The target is the glutathione import ATP-binding protein GsiA from the Terrabacteria group, possibly just one domain of it.

Target sequence: MNNQAACAQWQDSSNPVVTVSGLTKAYTGGKTVLHDVALSILPGECLGVVGESGSGKSTLARCILTLDPFDQGELRLDGQSIRGLKRSELKRIRSRLGAVFQHPSAALNPRLTILQSLLEPLDQLKCYVPSFMAGMPSGRRNIAEQLLGMVKLPASYLDKFPHQLSGGEKQRVTIARAISTEPDFIVLDEPTASLDVTTQATVLNLLKDLQDELRLAYLFISHDLAAAHFMSDRIMVMKDGRVLEHFSKESLFHSDRHPYTQSLLEVFSTCCLPTEPILL

Starting binder sequence: MPFFFEKRMSDFQNFMYLLMIRYRNKLRKYLGNKEEAKELIRKIVKENAGKEPSDEDVEIIYQIMKEIEQ

Modelled complex:
């Protein structure tokens, strides 16, 4: 039996949704903020990214979302290299990407209803009717009702404004907006950092349920090591724009972790109410 | 030893898990004595949620935290 027959048996393994190799970025003034970063994310997989403020996590996220350019390296989304793409091609790829950020109040326009905010991404697409509307009337309100149902909010919330919602409810709305275009991949950048632990637990479970139901790939960026451990299949530790180590979540607490990783764990697990300075 | 995430934790179990990871350094000192560890888990949960966890939830969280330390 030759190796080609054995490889054929495993050829059905999923191709990565995201592939990054040699990713290097410098800002104006020449300071390099990402150094030769490499990662891959499979369909239905969550890659956690942890590290201190200034480690390059948010810059990496913005590059992967195609919001910031990079200087060297390769980014592939669903197998498609994004370097050299025309604007229309890039717009099509961006519709396969979702993002959820730390501050839901900043992500929701206070002058728009929840209905209007949920449908903003779909309004950018021509004649797109999401697959979750199969067999149903596909008017704007009907689509928004289904999106709220997917994040466990009542349809009566469509007529509300952001100030009428809790932080957790606002974050559920931003998640619903992120899934509206049926992406393969979502960047979750500190998505529960502004929430109390009780609310955080419910939002993280929602994200896990959506991942399973929709087979979503996640990049999960957090300084909260408990949240990262819960959400992730693999964890990547970043410092000073570099990946220090990458491992399965089961080994996060092993004694042979990089000293920097051990120090992150020690600080996190020592204080139940840590002061989190924002020094950028 | 298998990890306990083969079934989805309830919202309250997930809350307890996230909370126990934050208290890991304190909790790990007691994991060698099951009843002391479980009593500390109950105390932390009551202080942070204002309600008593079920005995089943405390047992599940204890086993998870013990496995993490292996």

All structures and binding effects described here are predicted by computer, not measured in a laboratory.

## Step 1: Leu18 and Asn25

Q: In the binder's second helix, Leu18 packs against target Gln200, Ala201, Leu204 and Ala226, while Asn25 hydrogen-bonds to target Glu266 and Thr270. What verdict would you give Leu18Asn/Asn25Thr?

A: Very unfavourable; predicted binding falls sharply, and no reliable pose emerges. A polar amide probably suits Leu18's largely nonpolar pocket poorly, though Asn25Thr may contribute. The starting design remains the template, the best so far and the basis for further edits.

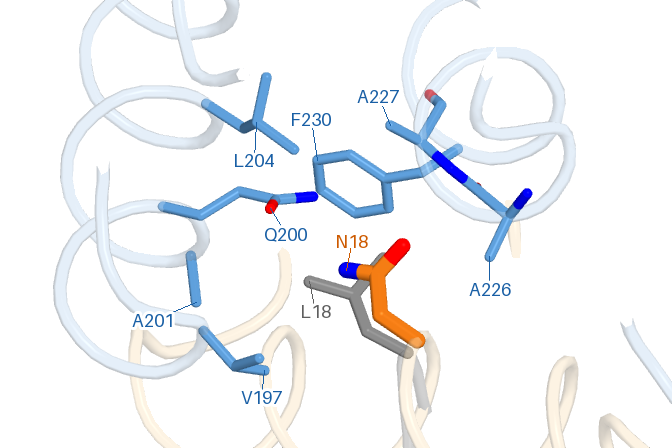
Leu18Asn near target Gln200, Ala201, Leu204 and Ala226, with the old side chain gray, the new one orange and target residues blue. Each close-up shows one of several predicted models, with close polar atoms joined by dashes; the text follows the consensus of the predictions, so the two can differ.

## Step 2: Phe4, Phe15 and Ile21

Q: Binder Phe4 has no stable contact. On helix 2, Phe15 rests on target Val197 and Thr198, and Ile21 meets target Ala226, Phe253, Phe268 and Ser269. Should Phe4Leu/Phe15Ala/Ile21Val be avoided?

A: Not necessarily; it is predicted to be neutral, and the template stays. Ala15 keeps both partners, Val21 keeps Ala226 and Phe253, and binder Leu19 now reaches target Val197. Smaller nonpolar side chains seem sufficient here.

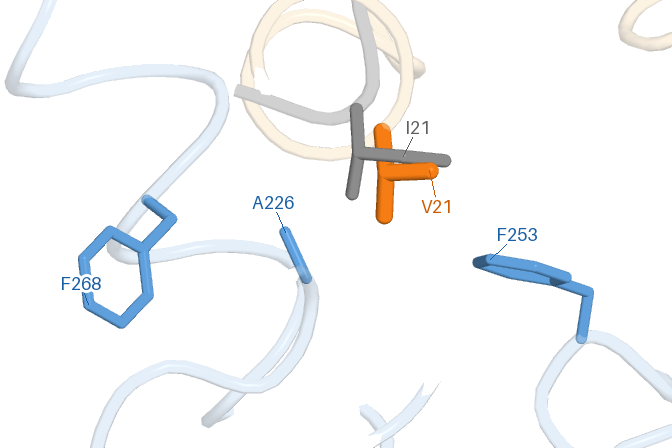
Ile21Val beside target Ala226, Phe253 and Phe268.

## Step 3: Asn14 and Tyr23

Q: On binder helix 2, Asn14 hydrogen-bonds to target Ala201 and Asn205 and packs against Phe230. Tyr23 grazes target Ser269 and Cys272. What's the binding verdict on Asn14Glu/Tyr23Gln?

A: Unfavourable: much weaker predicted binding, so neither edit is kept. Glu14 retains the same neighbours, and Gln23 still grazes Cys272. The contacts explain little, but placing a charge against nonpolar Ala201 and Phe230 may be costly.

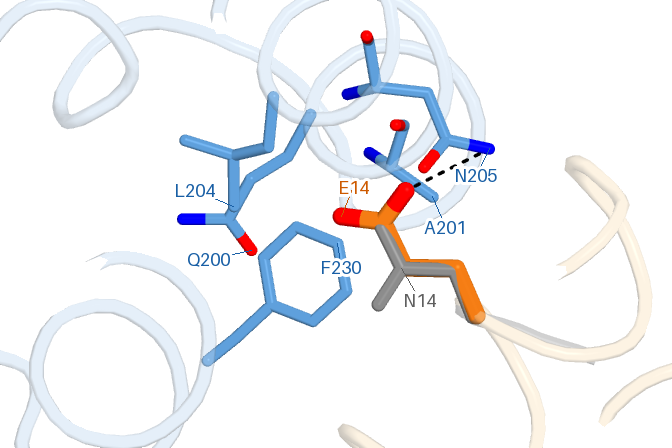
Asn14Glu among target Ala201, Leu204, Asn205 and Phe230.

## Step 4: Met9 and Glu39

Q: Met9, in the binder loop before helix 2, packs against target Phe230 and makes a backbone hydrogen bond to target Asn205. Glu39, in helix 3, has no stable contact. Does Met9Leu/Glu39Lys bind more tightly than the template?

A: Yes, it is predicted to, and it becomes the template. Leu9 keeps the backbone bond but leaves Phe230, and Lys39 makes no lasting contact. These contacts do not explain the gain, and neither edit can claim it alone.

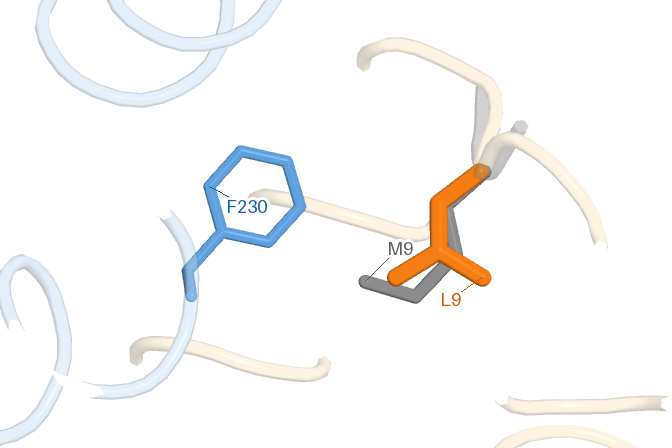
Met9Leu near target Phe230.

## Step 5: Leu18 and Gln70

Q: Binder Leu18 now touches target Val197, Gln200, Ala201, Leu204 and Ala226, while the terminal Gln70 brushes target His254. Before I order Leu18Ile/Gln70Asn, does it hurt binding?

A: Yes, predicted binding suffers badly, and the template stands. Ile18 retains only Ala201, and Asn70 has no stable partner. Isoleucine is as greasy as leucine but branches nearer the backbone, so this pocket probably selects for shape too.

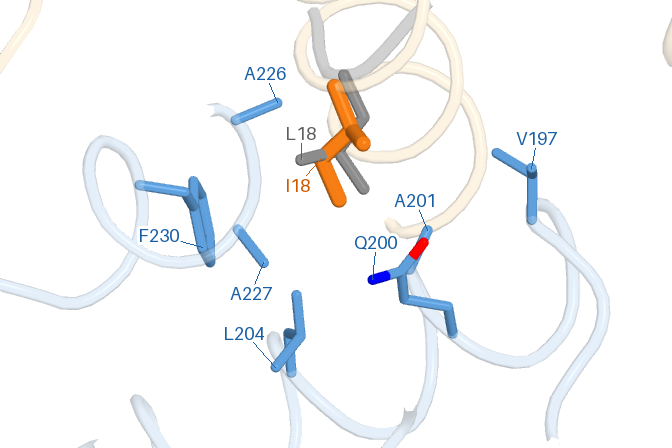
Leu18Ile among target Val197, Gln200, Ala201, Leu204 and Ala226.

## Step 6: Ile21, Tyr23 and Ile68

Q: In this template, Ile21 packs against target Ala226 and Phe253, Tyr23 against target Leu273 and Pro274, and Ile68, in helix 4, against target His229 and Phe253. What verdict would you give Ile21Val/Tyr23Asn/Ile68Glu?

A: Very unfavourable; predicted binding goes far down, and the edits are dropped. The pose shifts. Val21 keeps its partners, but Asn23 only skims target Ser269 and Cys271, and Glu68 loses His229. Since Ile21Val was tolerated in step 2, suspicion falls on the two polar replacements.

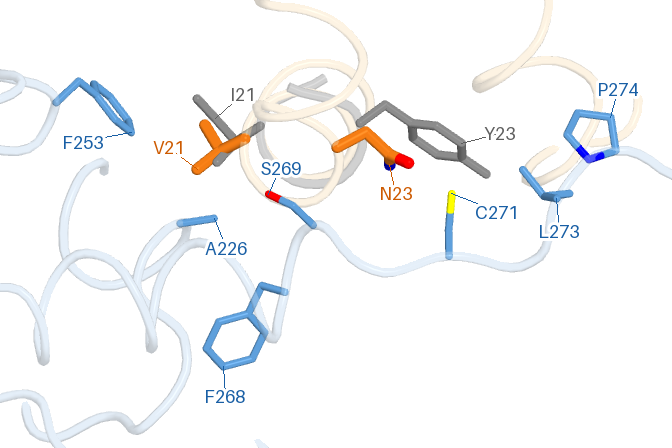
Ile21Val and Tyr23Asn near target Ala226, Phe253, Leu273 and Pro274.

## Step 7: Phe5, Arg22 and Lys43

Q: Arg22, on binder helix 2, forms a salt bridge with target Asp224 and a hydrogen bond with target Gln200. Binder Phe5 and Lys43 lean on target His229 and Ile278, respectively. Should Phe5Ile/Arg22Gln/Lys43Arg be avoided?

A: Yes, predicted binding drops, so the template is unchanged. Gln22 lies against target Phe268 and Cys271 but makes neither polar link, while Ile5 and Arg43 lose contact. A shorter, uncharged side chain cannot replace the salt bridge, which plausibly explains part of the loss.

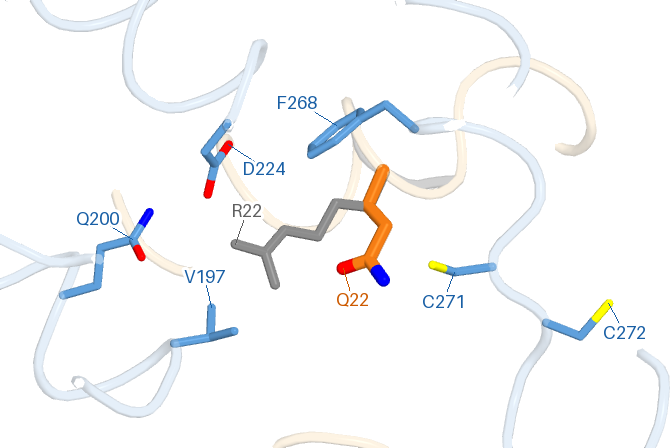
Arg22Gln near target Gln200, Asp224 and Phe268.

## Step 8: Ile21, Arg22 and Tyr23

Q: Binder Ile21 sits on target Ala226 and Phe253, Arg22 pairs with target Asp224, and Tyr23 covers target Leu273 and Pro274. What's the binding verdict on Ile21Tyr/Arg22Gln/Tyr23Trp?

A: Unfavourable: far weaker predicted binding, with no trustworthy pose. The template stays. Tyrosine may be too bulky for position 21, compounding the removal of Arg22's charge, but the three effects cannot be separated.

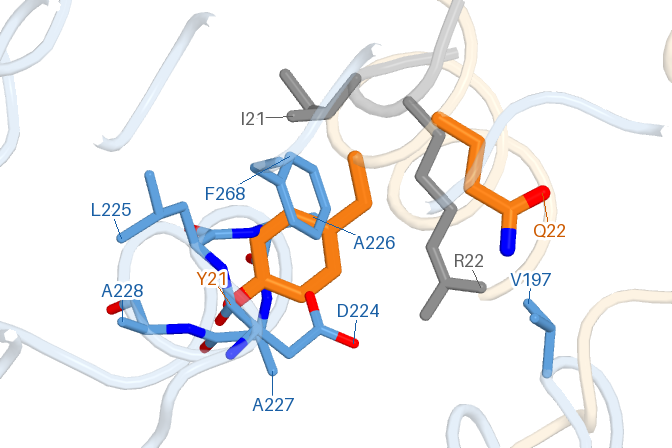
Arg22Gln and Ile21Tyr laid onto the template's pose, near target Asp224, Ala226 and Phe268.

## Step 9: Leu9 and Ser10

Q: The binder's loop residues Leu9 and Ser10 both make backbone hydrogen bonds to target Asn205. Does Leu9Phe/Ser10His bind more tightly than the template?

A: No; predicted binding is much weaker, and the pair is discarded. The binder finds no dependable placement. Backbone bonds need a precisely positioned loop, and two bulky rings may disturb it.

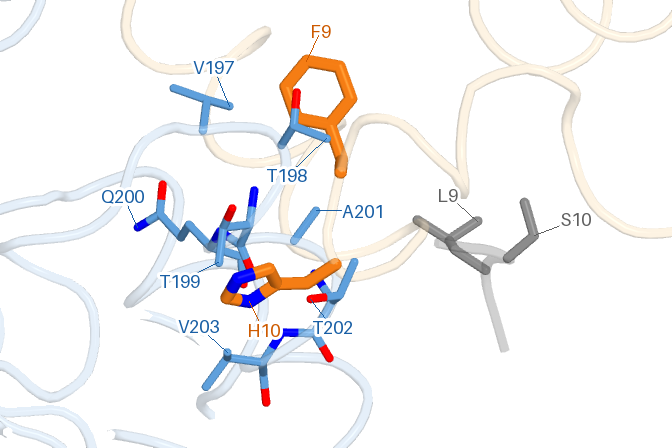
Ser10His and Leu9Phe laid onto the template's pose, near target Thr198, Ala201 and Thr202.

## Step 10: Tyr17, Tyr30 and Glu47

Q: Tyr17, on binder helix 2, hydrogen-bonds to target His229 and packs against it and Phe230. Binder Tyr30 has no stable contact, and Glu47 grazes target Ile278. Before I order Tyr17Asn/Tyr30Val/Glu47Val, does it hurt binding?

A: Yes, predicted binding suffers greatly, and the template is retained. The binder adopts a different pose, in which none of the new residues holds a contact. Losing Tyr17's ring probably removes an anchor.

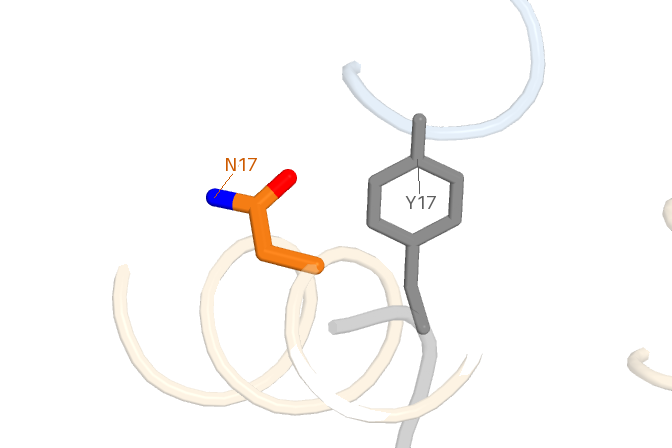
Tyr17Asn, with the old binder laid onto the new pose and no target residue close enough to draw.

## Step 11: Tyr17 and Ile21

Q: Binder Tyr17 engages target His229 and Phe230, and Ile21, one turn along, meets target Ala226 and Phe253. What verdict would you give Tyr17Ser/Ile21Val?

A: Unfavourable; predicted binding goes down, and neither edit is kept. The binder moves elsewhere, with both new residues meeting target Arg62 and Ser17 also touching Phe101. Valine was tolerated in step 2, so the likelier cause is serine, which offers a hydroxyl without the ring.

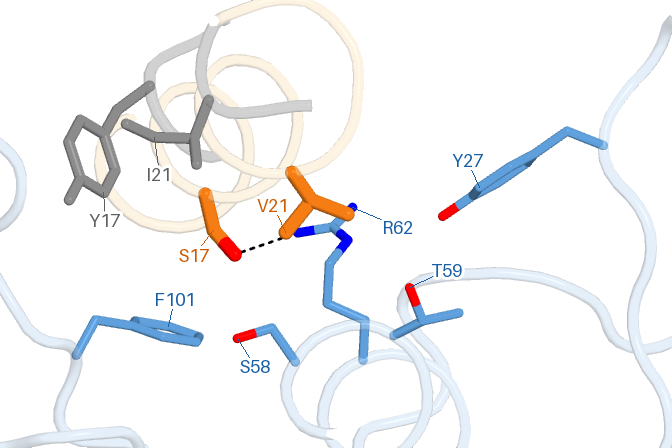
Ile21Val and Tyr17Ser near target Arg62 and Phe101, with the old binder laid onto the new pose.

## Step 12: Tyr23, Glu47 and Ile68

Q: Binder Tyr23 rests on target Leu273 and Pro274, Glu47 brushes target Ile278, and Ile68 lies against target His229 and Phe253. Should Tyr23Asn/Glu47Lys/Ile68Glu be avoided?

A: Yes, predicted binding drops steeply, leaving the template in place. Lys47 gains a salt bridge to target Glu276, but Asn23 loses contact and Glu68 only grazes His229. As in step 6, giving up both packing sites together seems costly in this template.

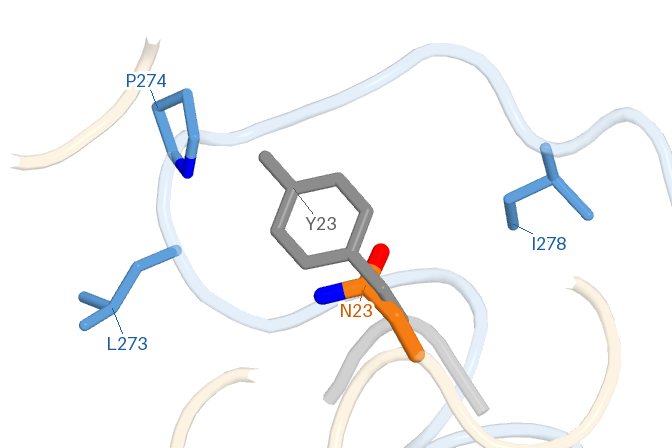
Tyr23Asn near target Leu273, Pro274 and Ile278.

## Step 13: Tyr17 and Tyr23

Q: Binder Tyr17 donates or accepts a hydrogen bond at target His229 and packs against Phe230, while Tyr23 lies on target Leu273 and Pro274. What's the binding verdict on Tyr17Trp/Tyr23Glu?

A: Unfavourable: much weaker predicted binding, so the template holds. Trp17 preserves the packing but not the hydrogen bond, and Glu23 hardly reaches Leu273. Binder Asn14 also loses its bond to target Asn205. A ring alone may not suffice at 17, although Glu23 could be responsible instead.

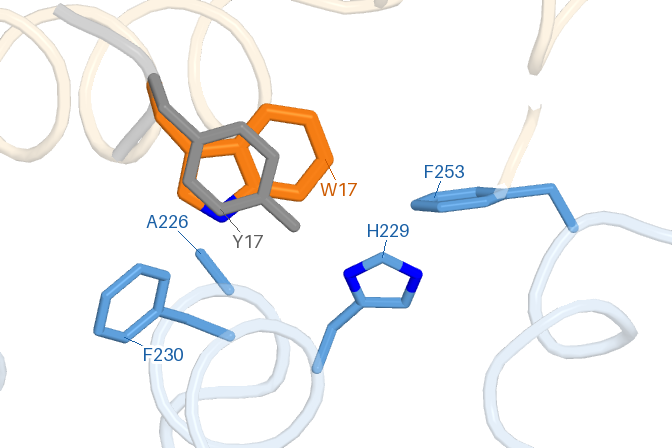
Tyr17Trp beside target His229 and Phe230.

## Step 14: Asn14, Phe15 and Ile68

Q: Binder Asn14 hydrogen-bonds to target Ala201 and Asn205 beside Phe230. Phe15 covers target Val197 and Thr198, and Ile68 meets target His229 and Phe253. Does Asn14Val/Phe15Ala/Ile68Glu bind more tightly than the template?

A: Yes, it is predicted to, and it becomes the new template. Val14 packs against Ala201 and Phe230 without hydrogen bonds, Ala15 keeps its partners, and Glu68 only skims its own. The pose shifts, bringing binder Phe12 onto target Thr198 and Leu19 onto target Val197.

Small nonpolar residues may let helix 2 settle better, though no edit is isolated. Ile68Glu, also present in two losing variants, is evidently tolerable in this combination.

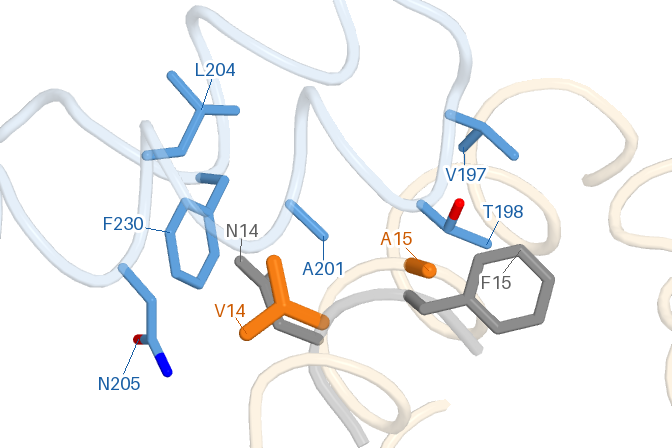
Asn14Val and Phe15Ala facing target Val197, Thr198, Ala201 and Phe230.

## Step 15: Phe3, Phe4 and Lys26

Q: Phe3 and Phe4, in binder helix 1, have no stable contacts, and Lys26, in helix 2, grazes target Ser269 and Thr270. Before I order Phe3Leu/Phe4Leu/Lys26Ile, does it hurt binding?

A: No, it is predicted to be essentially neutral, and the template stays. Neither leucine engages the target. Ile26 packs against target Leu273, but this peripheral contact apparently adds little.

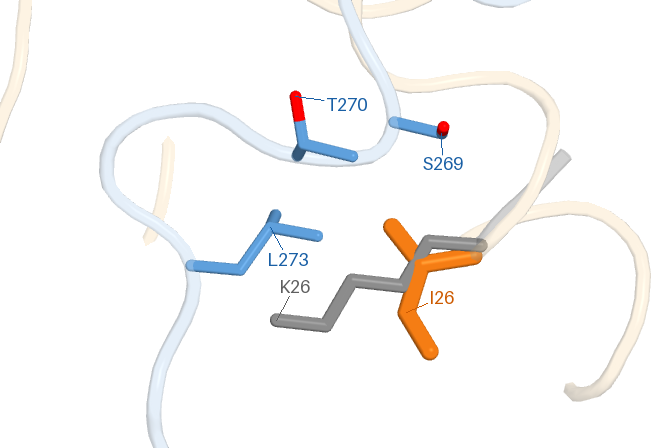
Lys26Ile near target Ser269, Thr270 and Leu273.

## Step 16: Phe4, Tyr23 and Ala49

Q: Binder Phe4 has no stable contact, Tyr23 now just brushes target Phe268, and Ala49, in helix 3, grazes target Val197 and Thr198. What verdict would you give Phe4Leu/Tyr23Asn/Ala49Thr?

A: Neutral; predicted binding is flat, and the edits are not carried forward. Asn23 touches target Leu273, and Thr49 meets target Thr198 as binder Phe12 leaves it. Tyr23Asn accompanied large losses earlier, but in this pose the tyrosine probably has little packing to give up.

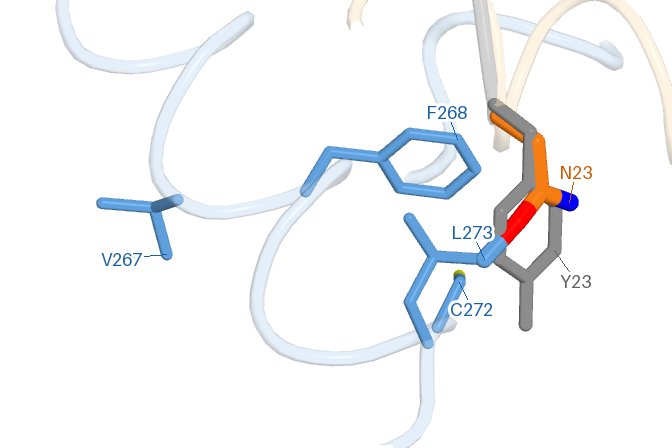
Tyr23Asn near target Phe268, Cys272 and Leu273.

## What the target wants

The best design comes from step 14. It carries Met9Leu/Asn14Val/Phe15Ala/Glu39Lys/Ile68Glu and is predicted to bind better than the start.

Final binder sequence: MPFFFEKRLSDFQVAMYLLMIRYRNKLRKYLGNKEEAKKLIRKIVKENAGKEPSDEDVEIIYQIMKEEEQ

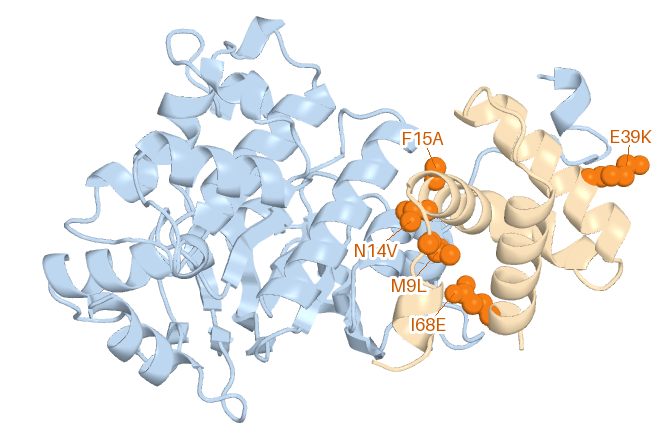
The whole final complex, with the target pale blue, the binder pale orange and the side chains that differ from the start as orange spheres.

The predictions favour an interface carried by binder helix 2. Its core has leucine at 18, filling the target pocket around Ala201, Leu204 and Ala226, and tyrosine at 17, meeting target His229 and Phe230. Small nonpolar residues suit 14 and 15, and isoleucine or valine suits 21, against target Ala226 and Phe253.

Polar links surround this core. Binder Arg22 pairs with target Asp224, Arg8 pairs with target Asp209 and Asp212, and Asp11 and the Leu9 backbone hydrogen-bond to target Asn205.

With the caution that every edit came in combination, the predictions argue against replacing Tyr17, Leu18 or Arg22, putting glutamate at 14, or placing bulky rings at 9, 10 or 21. They also favour keeping Tyr23 whenever the pose packs it against target Leu273 and Pro274.